User: The target is a DNA-binding GntR family transcriptional regulator from Micromonosporaceae.

Target sequence: MPIPHTAREIEADLTRRIAAGEFRPGARLPTYDALAEEYGSARRTVARAVDALKARGLVVGVPGSGTYVAE

Starting minibinder: GSEEEERREGERVARIVLELLRRARHYRRRLRRLTGKSYRLFQFDITVENGEQRARVKDENGRIVEYSFDEFIELLKREIEKFKRLAEEAEQ

Predicted complex (target, then binder):
Amino acid sequence: MPIPHTAREIEADLTRRIAAGEFRPGARLPTYDALAEEYGSARRTVARAVDALKARGLVVGVPGSGTYVAE
Amino acid sequence: GSEEEERREGERVARIVLELLRRARHYRRRLRRLTGKSYRLFQFDITVENGEQRARVKDENGRIVEYSFDEFIELLKREIEKFKRLAEEAEQ
């Protein structure tokens, strides 16, 4: 059984994917539920990772609309 | 319904904010090329209270200041104008 990704690992991986151009500026990230399934982690763990990306200015969350890549 | 209106409003808010961030990025990247320095935009988080979009902005002292959406948009525009003026000065 694979080990679930930690919030730190998810943050790092999303940072790498953004830097690699997988998500262009203005693109919407997958939902928290989709990311949770992808990383094998709880939704709350994904939320922590995305909060870290917000604090770094890499994404912006818009309530009711989603999370968008800022850079 | 009102859920659909809320979703449309969120999408509209996202478009406005993302366009301003794109403009800020344009000048911040130009400044880096011209000066060799990194110019950062303030940190912020968009929230909703009582159906209204608001922003929480971290100032230079680490203090959180809350703005209405309109005030936040004006703050962003002023910051972009600052970057633009600095870039123009650096080009002289």

Every structure and every effect on binding discussed here is computed rather than measured.

What does E11M/A14E do to the binder?

Model: The pair is predicted to bind far worse. In the parent, both positions lie on the first helix, where E11 grazes target S65 and A14 rests against target V62 and Y68. The variant cannot be placed reliably on the target. A charged glutamate probably fits poorly where a methyl group meets nonpolar side chains, though the two changes cannot be judged separately.

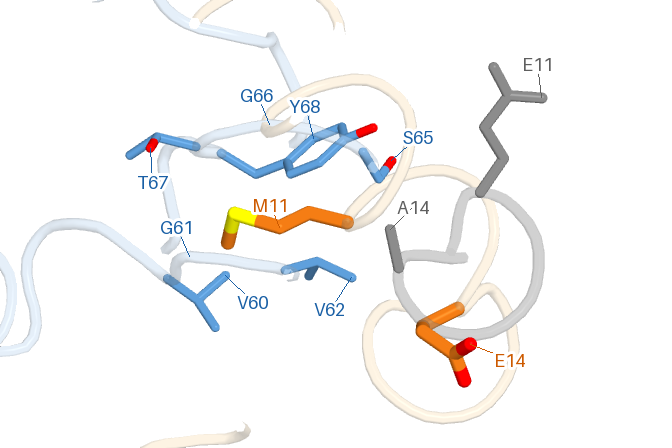
E11M/A14E overlaid on the parent's pose near target V62, S65 and Y68, with old side chains gray, new ones orange and target residues blue. Here and below, any dashes link polar atoms that lie close in one sampled model; a bond that most other predictions lack is treated as absent in the text.

User: What about V13W?

Model: The calculation strongly disfavors it. V13, on the first helix, sits against target V62, whereas tryptophan finds no lasting contact. Binder E11 gains a salt bridge to target R28, but that does not compensate. The indole ring is probably too bulky for a spot that suits valine.

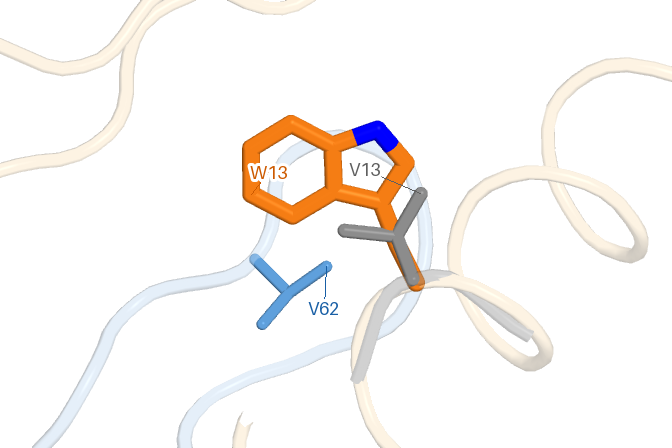
V13W beside target V62.

User: How does R25I/Q43M fare?

Model: It is expected to be a much weaker binder. R25, farther along the first helix, hydrogen bonds to the backbone of target A70 and leans on target E71. Q43, in a loop, hydrogen bonds to the backbone of target A55. Neither new side chain can make such bonds, which may be why no dependable binding arrangement emerges.

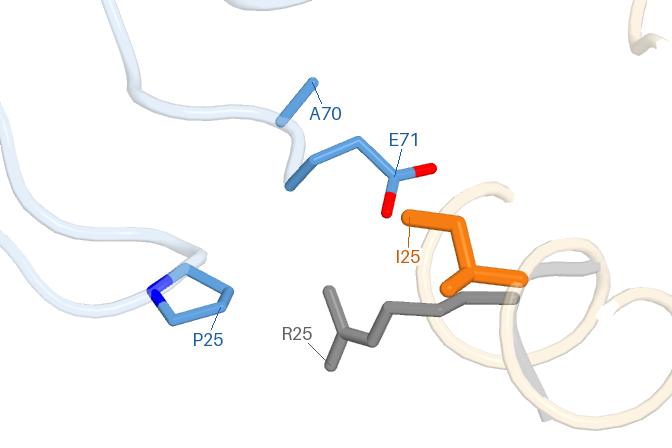
R25I overlaid on the parent's pose near target P25, A70 and E71.

User: And I46V?

Model: This change is predicted to be very damaging. I46, on the binder's first strand, lies against the proline ring of target P63. Valine is only one carbon shorter, yet the variant has no well-defined position on the target. That suggests the contact depends on isoleucine's full reach.

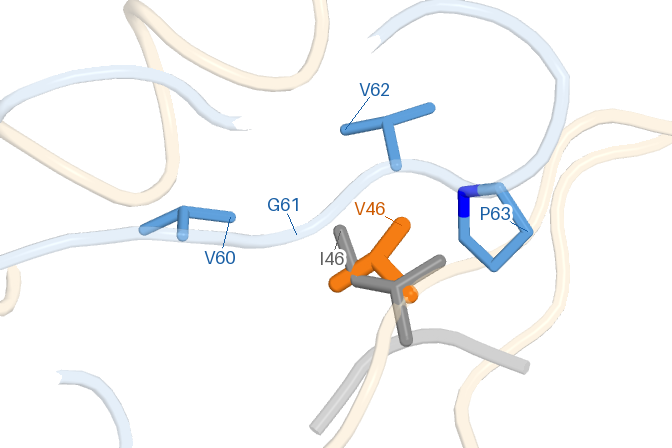
I46V near target V60, G61, V62 and P63.

User: What happens with F44Q?

Model: Binding is predicted to be far worse. F44, on the same strand, covers target V60, and with glutamine there the placement of the binder becomes uncertain. A flexible polar amide is probably a poor substitute for a broad hydrophobic ring against valine.

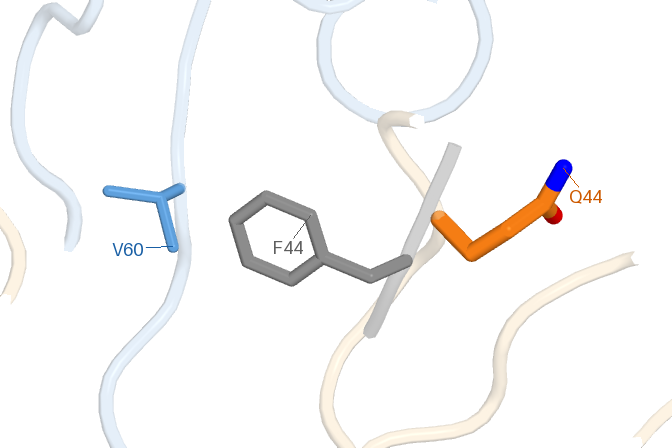
F44Q overlaid on the parent's pose beside target V60.

User: What is the effect of L18A/V48L?

Model: The combination is predicted to be harmful. On the first helix, L18 contacts target Y68, while alanine touches target A70 instead. Binder L21 and R22 also reach A70, with R22 hydrogen bonding to its backbone. On the first strand, leucine at 48 keeps valine's contact with target P63. Giving up the tyrosine contact is a plausible cost, but neither change is tested alone.

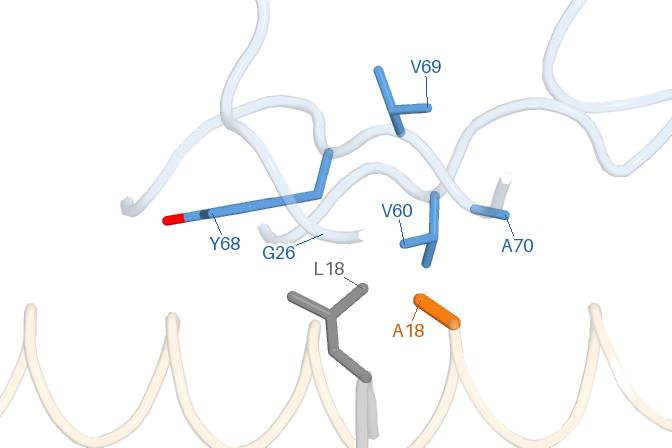
L18A near target V60, Y68 and A70.

User: How about D45T/I46N?

Model: The calculation disfavors this pair by a wide margin. In the parent's first strand, D45 only brushes target K54, while I46 meets target P63. The variant yields no trustworthy complex. Since even valine is predicted to be damaging at 46, a short polar asparagine could account for the result, leaving the effect of D45T unknown.

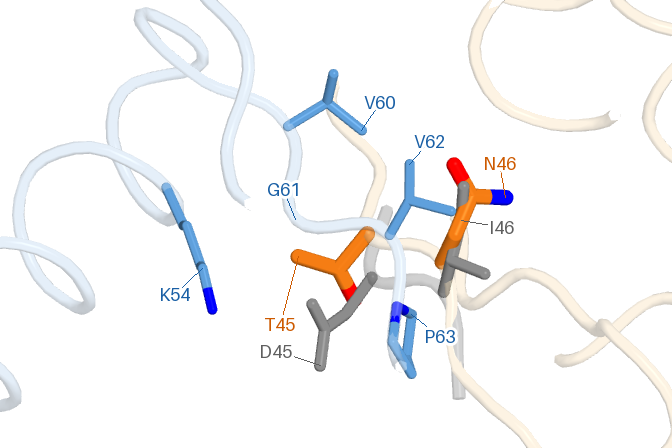
D45T/I46N near target K54, V62 and P63.

User: What does L18F do?

Model: It is expected to be a weaker binder. Phenylalanine keeps leucine's contact with target Y68 and adds one with target G26, so lost contacts do not explain the result. Taken with the alanine variant, it suggests that leucine's size and shape suit this spot.

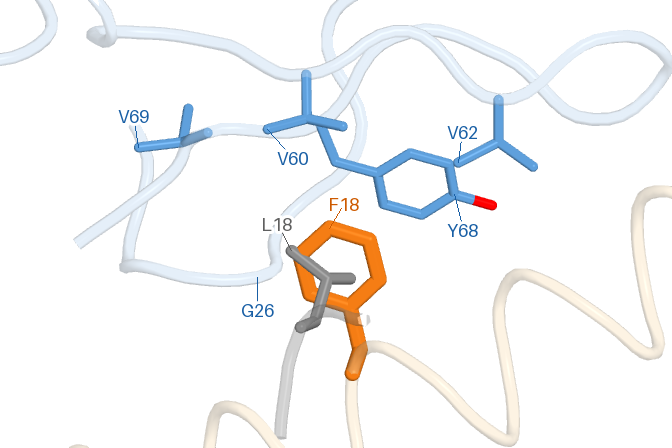
L18F near target G26, V60 and Y68.

User: What comes of E3A/L41R/Q53Y?

Model: This variant is predicted to bind better and becomes the parent. In the loop before the first strand, L41 has no stable target contact, but arginine hydrogen bonds to the backbone of target R56 and forms a salt bridge with target E71. On the second strand, Q53 only skims target P63, whereas tyrosine lies against target V62 and hydrogen bonds to the P63 backbone.

Position 3, on the first helix, stays clear of the target either way. Arginine's long, charged side chain and tyrosine's ring and hydroxyl are the likely contributors, though their shares cannot be separated.

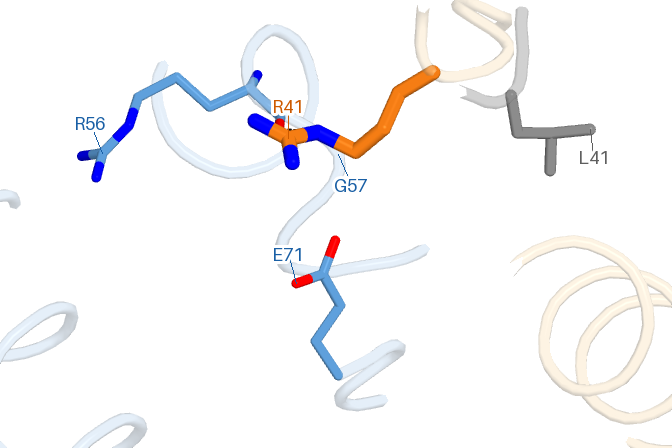
L41R near target R56, G57 and E71.

User: And A14R/I46K?

Model: Together they are predicted to be severely damaging. Binder A14 meets target V62 and Y68, and binder I46 meets target P63. With long, positively charged side chains at both positions, no convincing bound structure is found. Crowding and charge against these largely nonpolar surfaces are likely causes.

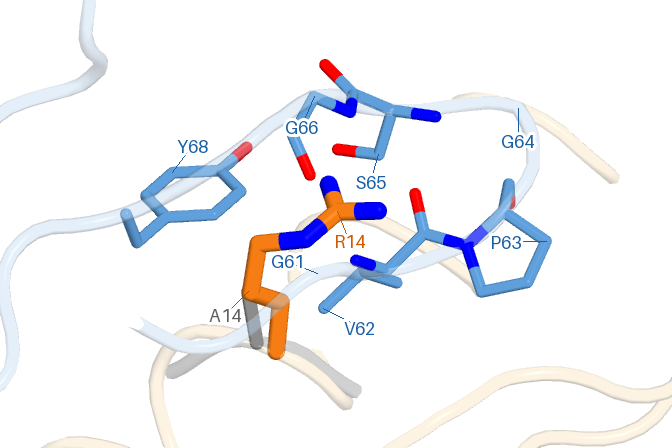
A14R overlaid on the parent's pose near target V62, S65 and Y68.

User: How does R25K compare?

Model: It is predicted to be tolerated, with binding about the same, so the parent keeps R25. Arginine hydrogen bonds to the backbone of target A70, and lysine bonds to that of target E71 instead. Both lie against E71. Binder R22 also gains contact with E71, and binder E11 makes a backbone hydrogen bond with target S65. Either long, basic side chain seems to suit this acidic end of the target.

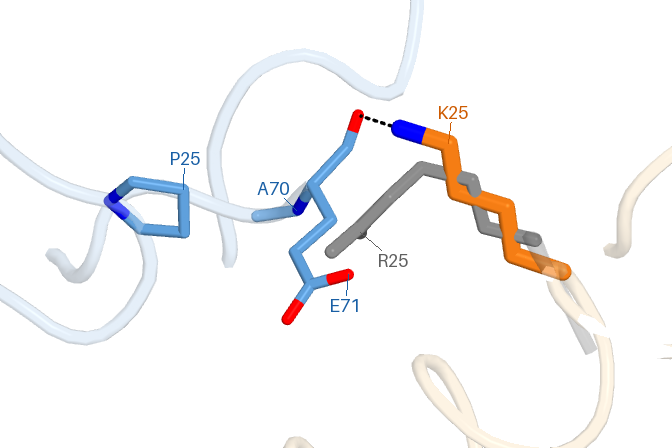
R25K near target P25, A70 and E71.

User: What about I73V?

Model: The calculation favors it, and it is carried forward into the parent. Position 73 is on the binder's second helix, and neither isoleucine nor valine has a persistent target contact there. The interface contacts therefore do not explain the gain. A subtle effect on the binder's own packing is possible.

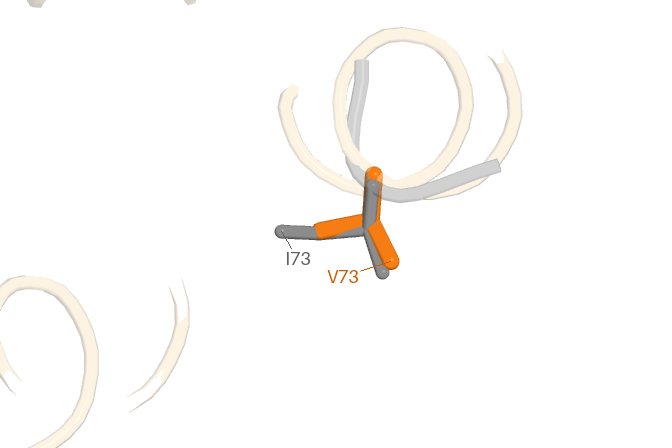
I73V, with no target residue close enough to be drawn.

User: What does G10P/L18F/R25N do?

Model: It is expected to be a far weaker binder. All three changes are on the first helix. G10 lightly touches target V62 and S65, while proline presses on target G64 and S65. L18 now contacts target V60, Y68 and A70, and phenylalanine gives these up for target P25 and G26. Asparagine at 25 still touches target E71 but lacks arginine's charge.

Elsewhere, binder Y53 shifts its packing from target V62 to P63, and binder A14 picks up V62. L18F is already disfavored alone, and proline may add to the cost by distorting the helix.

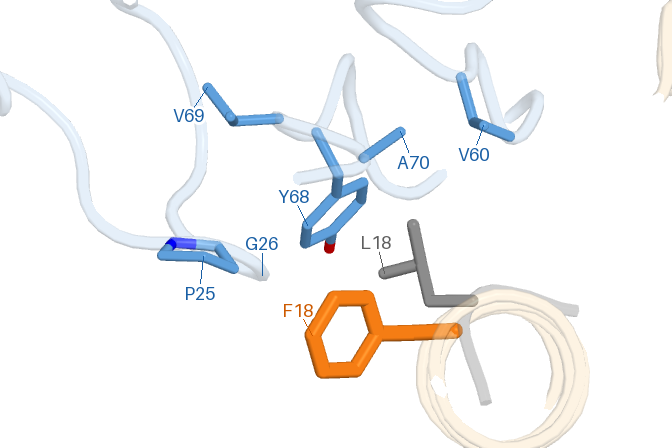
L18F near target P25, G26, V60, Y68 and A70.

User: How does A24E/V48R fare?

Model: The pair is predicted to be advantageous and gives the new parent. Position 24, on the first helix, has no regular target contact as either alanine or glutamate. At 48, arginine retains valine's contact with target P63, presumably through the nonpolar part of its side chain. No new contact accounts for the improvement, and neither change can be credited alone.

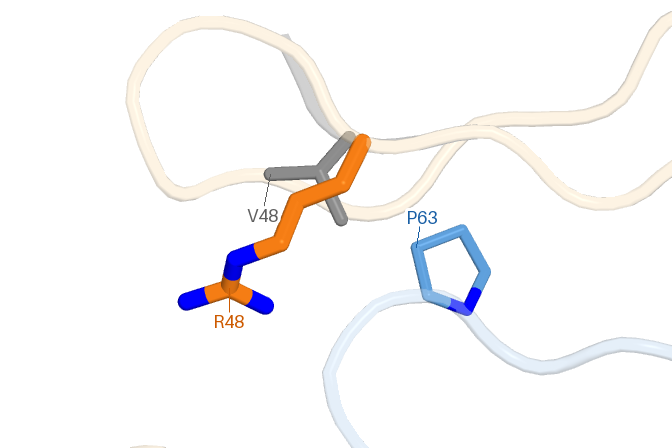
V48R beside target P63.

User: What happens with A14L/L21F?

Model: This variant is predicted to bind much worse. On the first helix, A14 touches target Y68 in this parent, and leucine reaches V62 as well. L21 only grazes target V60 and A70, while phenylalanine lies against both and against target G57. However, binder E11 loses its salt bridge to target R28, and binder L18 loses contact with target A70. The extra bulk may push the helix out of its preferred seat.

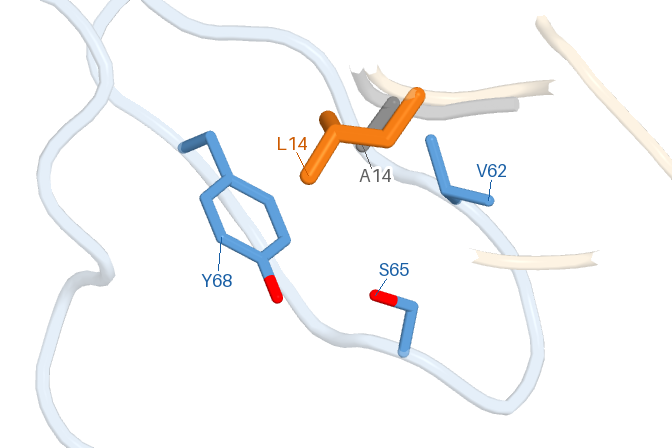
A14L near target V62, S65 and Y68.

User: And G10K/L21V/R41P?

Model: These changes are predicted to be very harmful, so the parent stays. Lysine at 10 meets target G64, where glycine only brushes V62 and S65. Valine at 21 settles against target V60, which leucine just grazes. In this parent, R41 hydrogen bonds to the backbones of target A55 and R56 and lies along R56 and G57, while proline keeps only a nonpolar contact with R56.

Binder Q43 gains contact and a backbone hydrogen bond with target A55, and binder R22 reaches target A70. Meanwhile, binder E11 loses target R28 and binder V13 loses target V62. Removing arginine's hydrogen bonds is a plausible cause, but it is not isolated from the other changes.

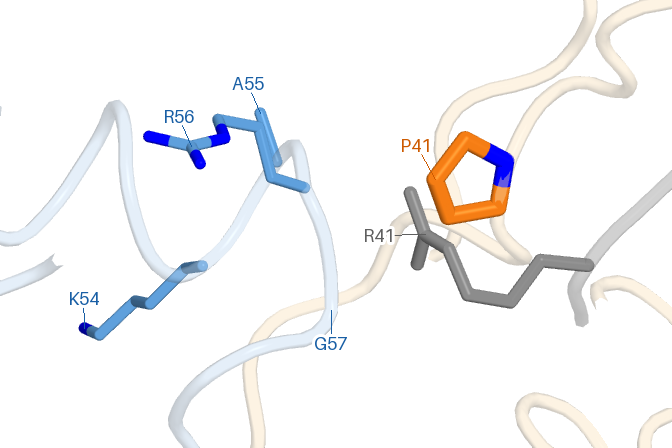
R41P near target K54, A55, R56 and G57.

User: Which design is best overall?

Model: It is the parent from round 14, which carries E3A/A24E/L41R/V48R/Q53Y/I73V. It is predicted to bind far better than the starting design, with a confidently modelled interface.

Final sequence: GSAEEERREGERVARIVLELLRRERHYRRRLRRLTGKSYRRFQFDITRENGEYRARVKDENGRIVEYSFDEFVELLKREIEKFKRLAEEAEQ

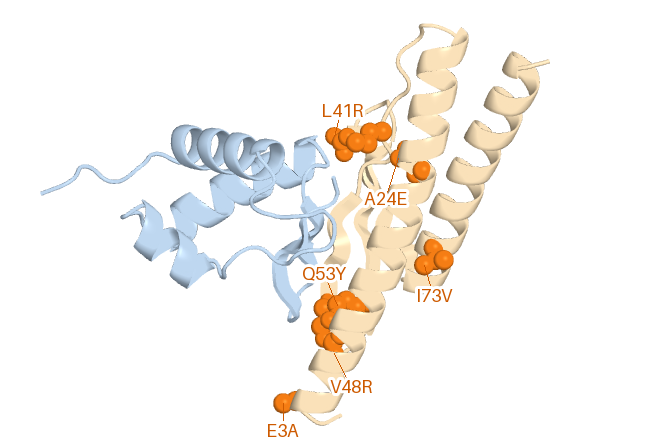
The final complex, with the target pale blue, the binder pale orange and side chains that differ from the start shown as orange spheres.

User: What does this target want from a binder?

Model: The predictions favor closely fitted hydrophobic side chains over target V60, V62, P63 and Y68. On the binder's first helix, that means valine at 13 against V62, a small alanine at 14 against Y68, and leucine at 18 against Y68 and A70. On the strands, it means phenylalanine at 44 over V60, isoleucine at 46 against P63, and tyrosine at 53 to cover V62 and bond to the P63 backbone. Binder position 48 also meets P63 and accepts arginine.

Around this center, the predictions favor long polar side chains. Binder R41 bonds to the backbones of target A55 and R56, and arginine or lysine at binder position 25 engages target A70 or E71. In the final design, binder R29 also forms a salt bridge with target E71, as binder E11 does with target R28.

The clearest things to avoid, each disfavored as a single change, are a bulky ring at binder position 13 or 18, glutamine at 44 and a shortened side chain at 46. Larger residues at 14, polar ones at 46, proline at 10 or 41, and loss of the positive charge at 25 also look unfavorable, though they appear only alongside other changes.